Interface mutations in a minibinder against a bacterial DUF1398 domain-containing protein

The starting design was a 94-residue helical minibinder that sat with its first two helices against a bacterial DUF1398 domain-containing protein. All structures and binding effects described here were computed, and none was measured.

Target sequence: MDDRTRAIIVSAFEASSQGRIHFGDMIGQLMQARVESYHVDYRAGRATCYLPDGDTLDVGVELPPRGIADTFDAEALRAAIRGAQQGQLMYPQFKQLSQAAGCCSYTVWIAGRHVTYAGRHGDTHVERFPD

Starting design: MTKKEEKELFLKFGFVVLNRMDFSTENRRILKKLLLMGVMYLQNPEKFPEKFRKKLLKILKKGVKAKTKEDFEEVFKLAKELYKEFIEILKANQ

Computed backbone of the complex, before any changes:
Amino acid sequence: MDDRTRAIIVSAFEASSQGRIHFGDMIGQLMQARVESYHVDYRAGRATCYLPDGDTLDVGVELPPRGIADTFDAEALRAAIRGAQQGQLMYPQFKQLSQAAGCCSYTVWIAGRHVTYAGRHGDTHVERFPD
Amino acid sequence: MTKKEEKELFLKFGFVVLNRMDFSTENRRILKKLLLMGVMYLQNPEKFPEKFRKKLLKILKKGVKAKTKEDFEEVFKLAKELYKEFIEILKANQ
């Protein structure tokens, strides 16, 4: 992985974590770096990006959270997702709400234009990108 | 107040609280409730009584202007009270 690609990815995750960019902006930057998908594990404090040639990049995220609910509330999760997609929430607020709704991890399928969210007991929710 | 102005108020409130580390554990729980109320209202404003809308917007305006710990205690006190109404509204909408 060249240094420019790495810098784009790291910068996008930093901006998102600081609430400086919307979800759509982050996706656009990751597409420029040719990221096809990424997985966020809240409990591990890690995001892993996957590129088509088999390259990967792990990005450390904030310290593991303590507020991941045991039960999975798909309605509250969907509201948080749509809030982020519509620019009503930046990532730090989305993170708090998604964890309160029971989400412990998610995979953003950039090439597949959807996100899969998972709860602590294996419940899932799929949300497609807006058109 | 327009829907766009309500969205901008909510985003501004989010920025005000983004990096505050001095909130108590209880107030951080109430903050999550307030954020949930805000995003659910903005998604479907027609599902919430005007009285709820007015209270929510007032709380967010106070939060944007809040400077001291005492200011935030008032914001979170009001949010905690409003959350009881929020739950009743959600039950009625099922």
């Amino acid at each position: 992985m060249d240094d420019r690609t790495r810098a784009i990815i790291v910068s996008a995750f930093e901006a998102s974590s600081q609430g400086r960019i919307h979800f759509g902006d982050m996706i656009g930057q990751l597409m420029q770096a040719r990221v096809e998908s990424y997985h966020v594990d809240y409990r591990a404090g890690r995001a892993t990006c996957y590129l088509p040639d088999g390259d990967t990049l792990d990005v450390g995220v904030e310290l593991p959270p303590r507020g991941i609910a045991d039960t999975f509330d798909a309605e509250a999760l969907r509201a948080a997702i749509r809030g982020a997609q519509q620019g009503q929430l930046m990532y730090p607020q989305f993170k708090q709400l998604s964890q309160a709704a029971g989400c412990c991890s998610y995979t953003v399928w950039i090439a597949g234009r959807h996100v899969t969210y998972a709860g602590r007991h294996g419940d899932t929710h799929v949300e497609r990108f807006p058109d | 107040m327009t829907k766009k102005e309500e969205k901008e108020l909510f985003l501004k409130f989010g920025f005000v609280v983004l990096n505050r580390m001095d909130f108590s554990t209880e107030n951080r729980r109430i903050l999550k409730k307030l954020l949930l109320m805000g995003v659910m209202y903005l998604q479907n404003p027609e599902k919430f009584p005007e009285k709820f809308r007015k209270k929510l917007l007032k709380i967010l305006k106070k939060g944007v202007k809040a400077k001291t710990k005492e200011d935030f205690e008032e914001v979170f006190k009001l949010a905690k009270e409003l959350y009881k109404e929020f739950i009743e509204i959600l039950k009625a909408n099922q």

The binder covered a target loop, G87 to M90, and parts of the helices on either side. On binder helix 1, K7 hydrogen-bonded to the backbone of target Q86 and lay against target G87, F10 rested on target Q88 and L89, and L11 also met target Q88. Further along, the backbone of binder G14 hydrogen-bonded to target Q93, and binder L18 touched target P92. From binder helix 2, L35 contacted target Q93 and L97, V39 met target L89, and L42 met target Q88.

Each design carried one binder mutation and was compared with the parent sequence, meaning the best design up to that point.

Design 1. Q to M at position 43 was predicted to be deleterious. This helix 2 glutamine had only grazed target A79, R82, G83, Q86 and Q88, yet with methionine the binder could not be placed reliably. A side chain able to donate and accept hydrogen bonds may suit this partly polar patch better.

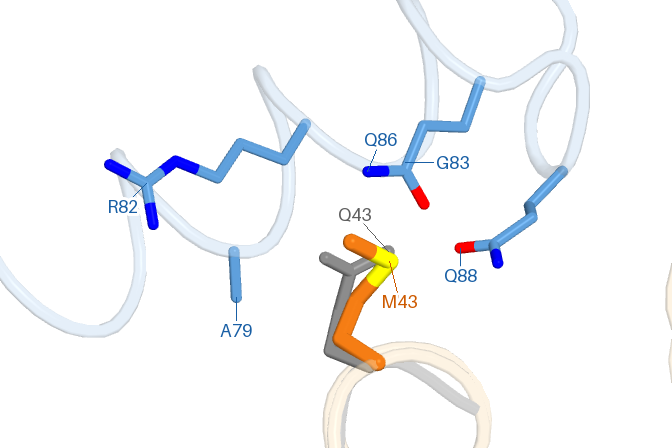
Q to M at position 43, laid onto the parent pose near target A79, R82, G83, Q86 and Q88, with the old side chain gray, the new one orange and target residues blue. Dashes in these pictures mark polar contacts in a single prediction; the text counts only contacts that most of the models share.

Design 2. V to W at position 39 was disfavored by the calculation. Valine had made a nonpolar contact from helix 2 to target L89, and the tryptophan design had no dependable binding mode. The indole was plausibly too large for the space.

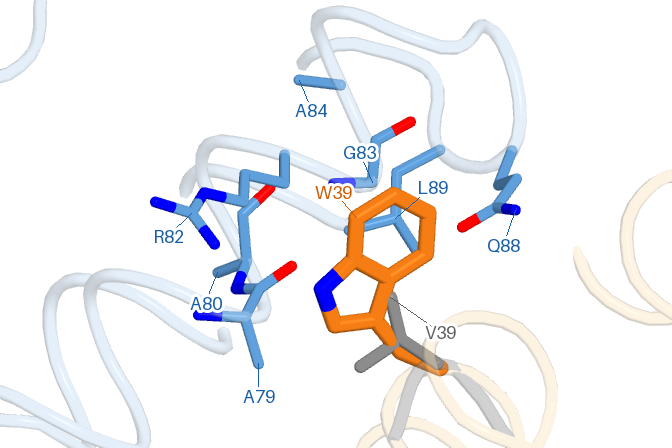
V to W at position 39, laid onto the parent pose near target A79, G83, Q88 and L89.

Design 3. With L to A at position 11, predicted affinity decreased. Leucine had lain against target Q88, whereas alanine left the binder's placement uncertain. A lone methyl group probably offered too little surface to support helix 1 on the target loop.

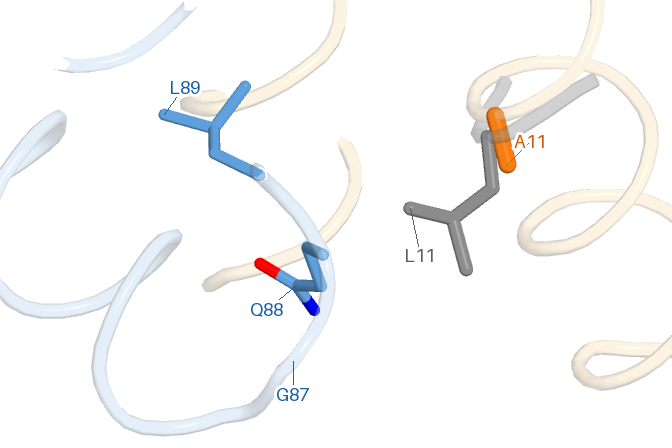
L to A at position 11, with target G87, Q88 and L89.

Design 4. L to F at position 36 lowered predicted affinity. This helix 2 leucine had only brushed target L97. A larger nonpolar side chain might have closed the gap, but phenylalanine gave no well-defined complex, perhaps because its rigid ring fitted poorly.

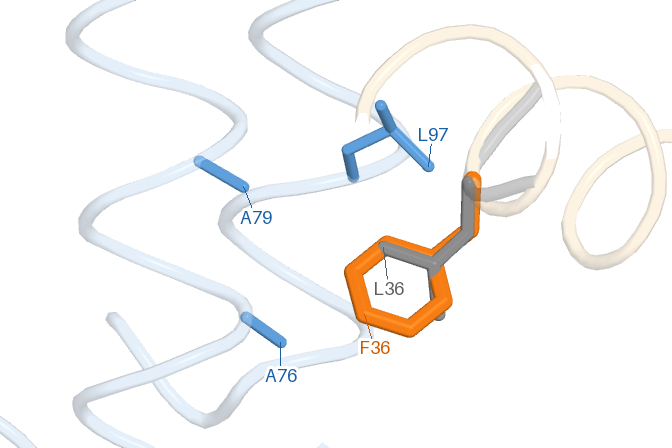
L to F at position 36, laid onto the parent pose near target A76, A79 and L97.

Design 5. V to M at position 39 was predicted to be deleterious. No reliable pose showed whether methionine could replace the valine contact with target L89. As both a flexible chain and a bulky ring had been disfavored, the position appeared to prefer a compact side chain.

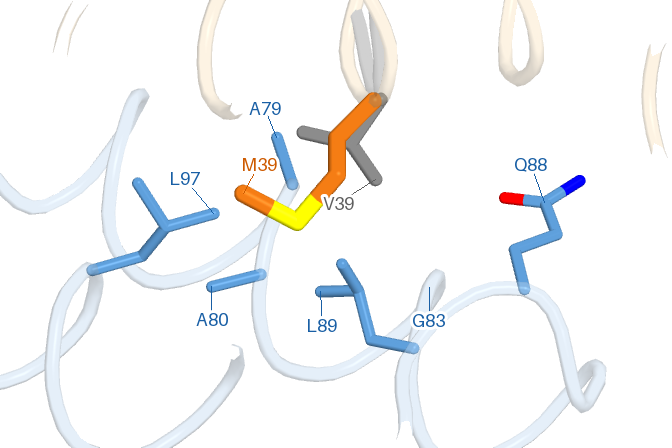
V to M at position 39, laid onto the parent pose near target A79, G83, L89 and L97.

Design 6. L to W at position 36 was disfavored. In place of leucine's marginal contact with target L97 came an uncertain arrangement of the two proteins. As with phenylalanine, added aromatic surface did not appear useful here.

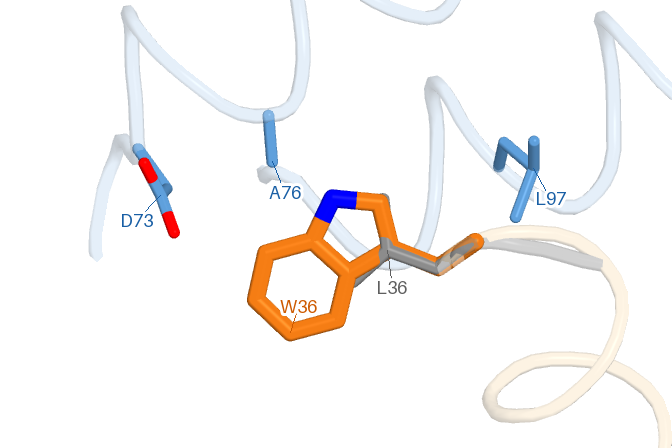
L to W at position 36, laid onto the parent pose near target D73, A76 and L97.

Design 7. L to E at position 36 decreased predicted affinity. The complex was again poorly defined, and a carboxylate may have been costly beside nonpolar target L97. Charge could not explain the aromatic results, however, so leucine's shape probably mattered too. The starting design remained the parent sequence.

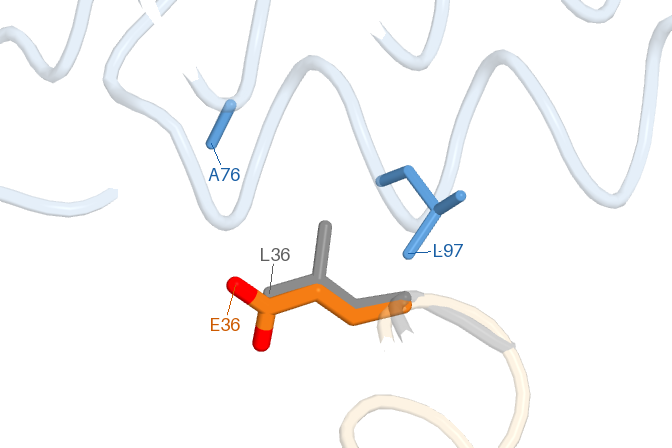
L to E at position 36, laid onto the parent pose near target A76 and L97.

Design 8. F to V at position 10 was predicted to be strongly beneficial. Phenylalanine had rested on target Q88 and L89, while valine scarcely reached Q88, and binder L11 also lost its contact with that glutamine. The gains lay elsewhere: binder F15 met target M90, binder L35 met target L89, and binder M40 met target E75. The ring may have propped the binder away from the target, so that removing it let both helices settle. This design became the parent sequence.

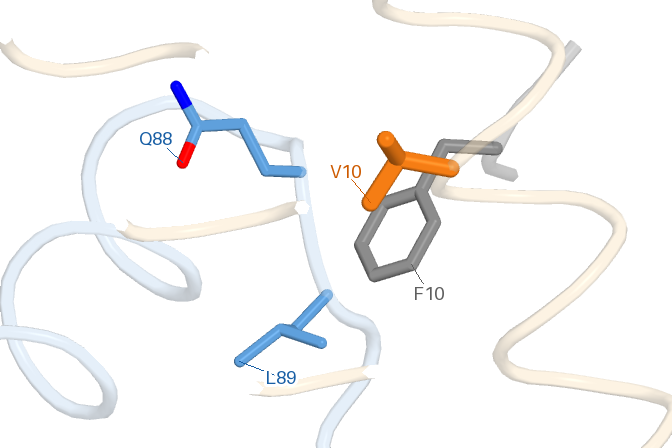
F to V at position 10, with target Q88 and L89.

Design 9. L to K at position 90 increased predicted affinity. On helix 4, leucine had made only glancing contact with target E75, whereas lysine formed a salt bridge with it. The charge pair apparently outweighed the loss of packing between binder Q43 and target A79, and the mutation was carried forward.

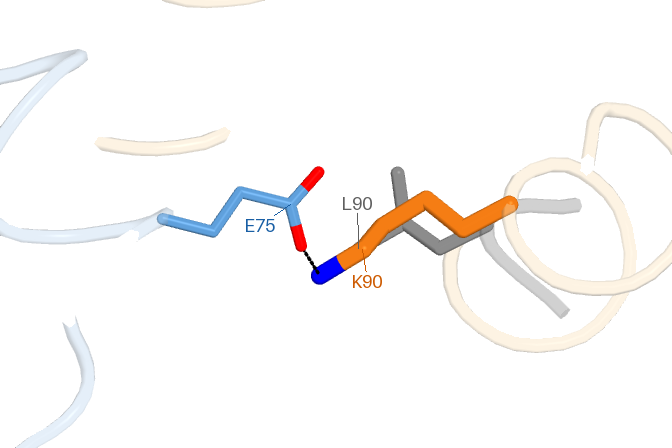
L to K at position 90, with target E75.

Design 10. K to N at position 32 was predicted to be neutral. The helix 2 lysine had lain across target Q96 and L97, and the shorter asparagine reached only L97. Binder R28 also lost its hydrogen bond to target Q96, which suggested that these Q96 contacts contributed little. The parent sequence kept lysine.

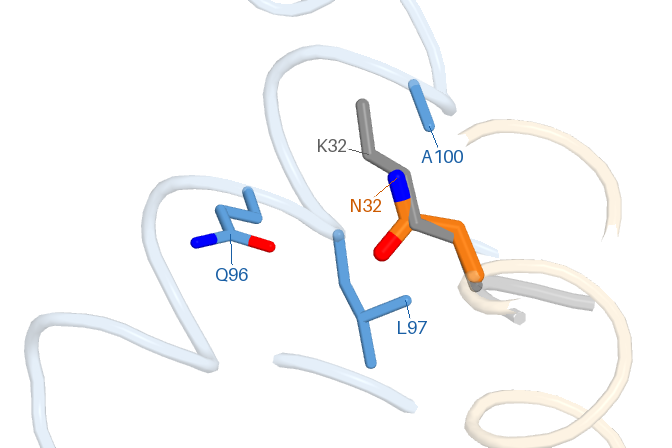
K to N at position 32, with target Q96, L97 and A100.

Design 11. Q to W at position 43 was strongly disfavored by the calculation. In the parent sequence, this glutamine now hydrogen-bonded to target Q88 and the backbone of target A79. Tryptophan yielded no trustworthy pose, probably because it added bulk and could not reproduce the amide's bonding.

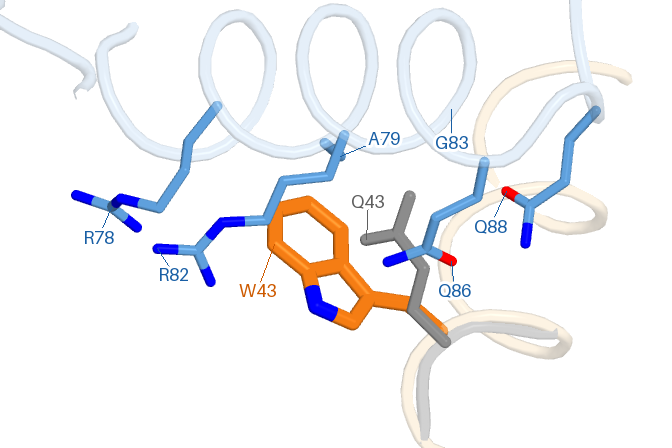
Q to W at position 43, laid onto the parent pose near target A79, R82, G83 and Q88.

Design 12. G to S at position 14 left predicted affinity about the same. Glycine had hydrogen-bonded to target Q93 through its backbone. Serine both hydrogen-bonded to and lay against that residue, and binder L18 gained contact with it as well. The added contacts brought no clear benefit, and the mutation was not retained.

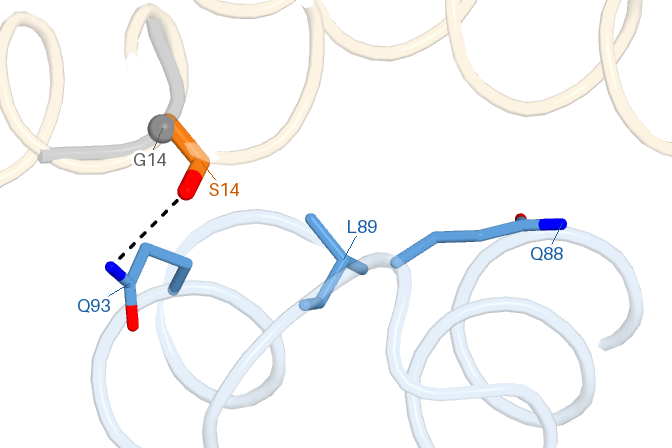
G to S at position 14, with target Q88, L89 and Q93.

Design 13. L to M at position 35 was neutral in the calculation. Methionine preserved leucine's contacts with target L89 and L97 and added target Q93, while binder K32 lost contact with target L97. The exchange appeared roughly even, and leucine stayed.

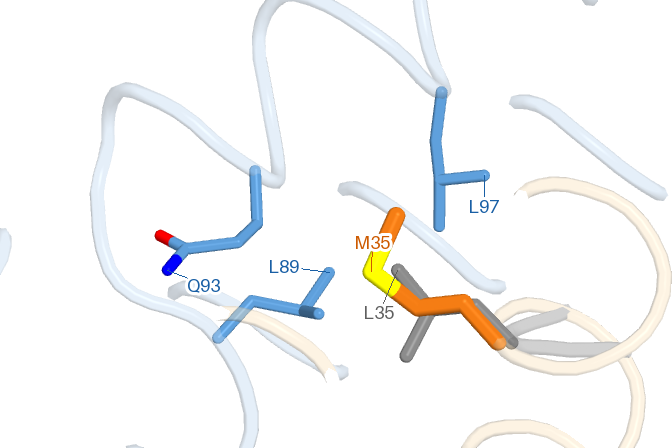
L to M at position 35, with target L89, Q93 and L97.

Design 14. R to M at position 28 was favored by the calculation. The helix 2 arginine had hydrogen-bonded to target Q96, whereas methionine lay against target R66, which also gained hydrogen bonds with binder T25 and the backbone of binder F23. Removing a positive charge may have eased the approach to the target arginine. This design became the parent sequence.

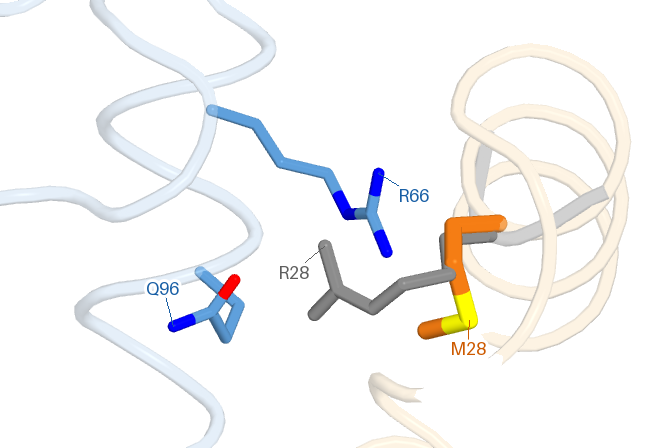
R to M at position 28, with target R66 and Q96.

Design 15. With L to F at position 35, predicted affinity decreased sharply. Leucine had spanned target L89 and L97, but phenylalanine met target Q93 and L97 in a shifted pose. Binder K7 lost target Q86 and G87, and binder L11 lost target L89. Binder V17 reached target Q96 and binder R29 reached target G67, but R29 also came near the like charge of target R120. The ring seemed to lever helix 1 off the target loop.

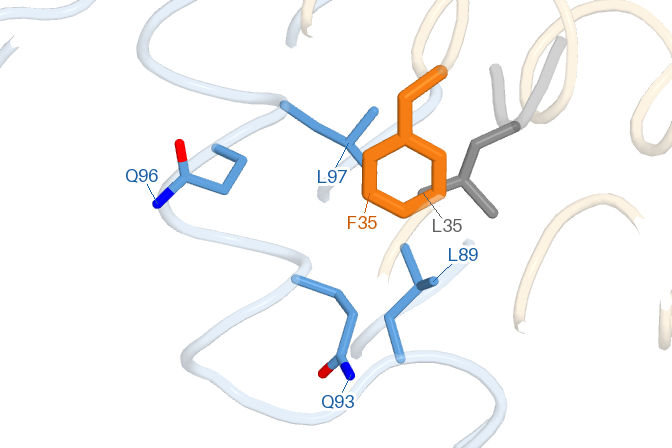
L to F at position 35, with target L89, Q93, Q96 and L97.

Design 16. K to I at position 90 was predicted to be deleterious. The salt bridge to target E75 gave way to a faint contact, and binder M28 lost target R66. Both leucine and isoleucine had now fared worse than lysine, supporting a role for the charge.

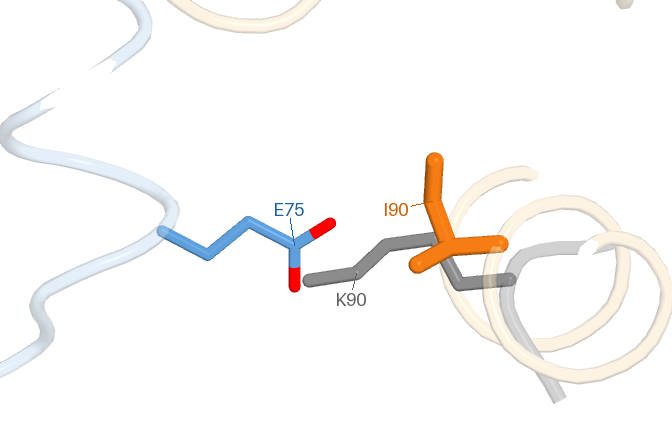
K to I at position 90, with target E75.

Design 17. Q to Y at position 43 greatly decreased predicted affinity. Glutamine had bonded to target Q88 and the backbone of target A79, while tyrosine left the complex unresolved. A hydroxyl on a large ring was apparently no substitute for the amide's size and geometry.

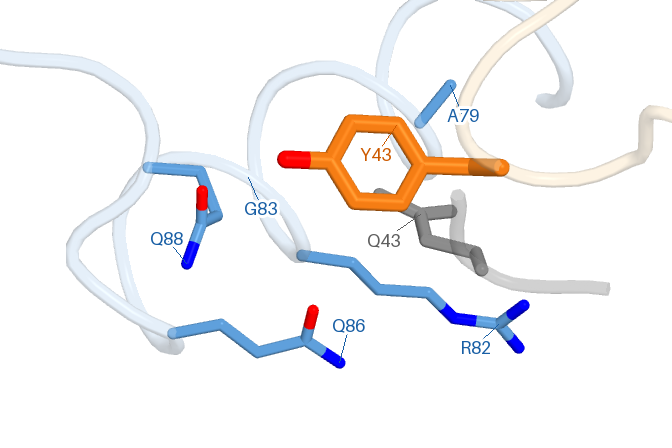
Q to Y at position 43, laid onto the parent pose near target A79, R82, G83, Q86 and Q88.

Design 18. L to T at position 42 was predicted to be strongly deleterious. Threonine exchanged leucine's packing against target Q88 for a hydrogen bond to it. Meanwhile binder K7 lost its hold on target Q86 and G87, and binder L11 parted from target L89. Leucine's bulk probably helped seat the target loop against both helices, and the parent sequence retained it.

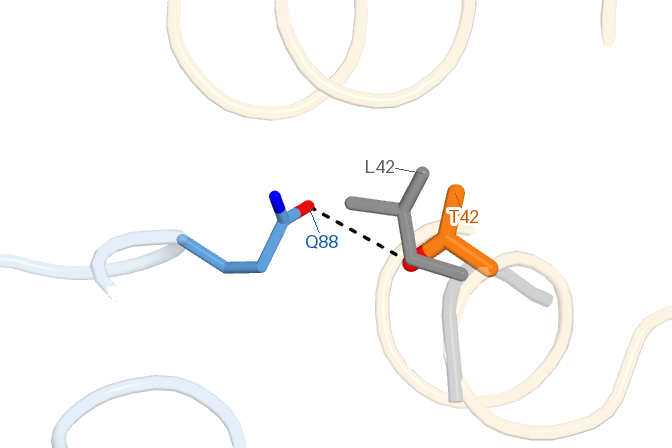
L to T at position 42, with target Q88.

Design 19. L to T at position 18 was predicted to be beneficial. Leucine had contacted only target P92. Threonine kept that contact, lay against target Q93 and hydrogen-bonded to it. A small side chain with both a methyl and a hydroxyl group plausibly suited this adjacent proline and glutamine, and the mutation was kept.

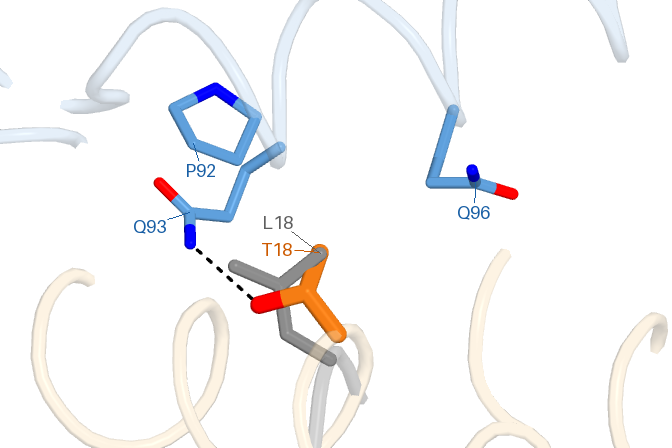
L to T at position 18, with target P92, Q93 and Q96.

Design 19 was the best overall, with a confidently modelled interface and a large predicted improvement over the start. It combined F to V at position 10, L to T at position 18, R to M at position 28 and L to K at position 90.

Final design: MTKKEEKELVLKFGFVVTNRMDFSTENMRILKKLLLMGVMYLQNPEKFPEKFRKKLLKILKKGVKAKTKEDFEEVFKLAKELYKEFIEIKKANQ

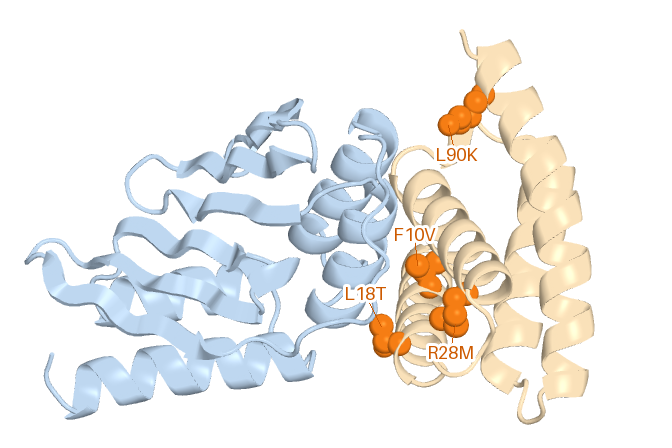
The final complex, with the target pale blue, the binder pale orange and side chains that differ from the start as orange spheres.

The predictions favored a binder that held the target loop from G87 to M90 against two helices. On binder helix 1, K7 bonded to the backbone of target Q86, nonpolar L11 covered target L89 and M90, and F15 met target M90 and Q93. On binder helix 2, the preferred side chains were aliphatic: leucine or methionine at position 35 against target L89 and L97, leucine at 36 against target A76, valine at 39 against target L89, and leucine at 42 against target Q88. The one large predicted gain came from a smaller side chain at binder position 10.

Around that core, the calculation favored glutamine at binder position 43 for hydrogen bonds to target A79 and Q88, threonine at 18 for target Q93, and lysine at 90 opposite target E75. Methionine was preferred to arginine at binder position 28, although the contacts with target R66 were absent from the final model, leaving the reason uncertain. Binder positions 14 and 32 tolerated serine and asparagine, respectively.

The predictions argued against aromatic residues at binder positions 10, 35, 36, 39 and 43, methionine at 39 or 43, glutamate at 36, and shortening the leucines at 11 and 42. A new hydrogen bond was favored at binder position 18, where the existing packing survived, and strongly disfavored at 42, where contacts with the target loop were lost.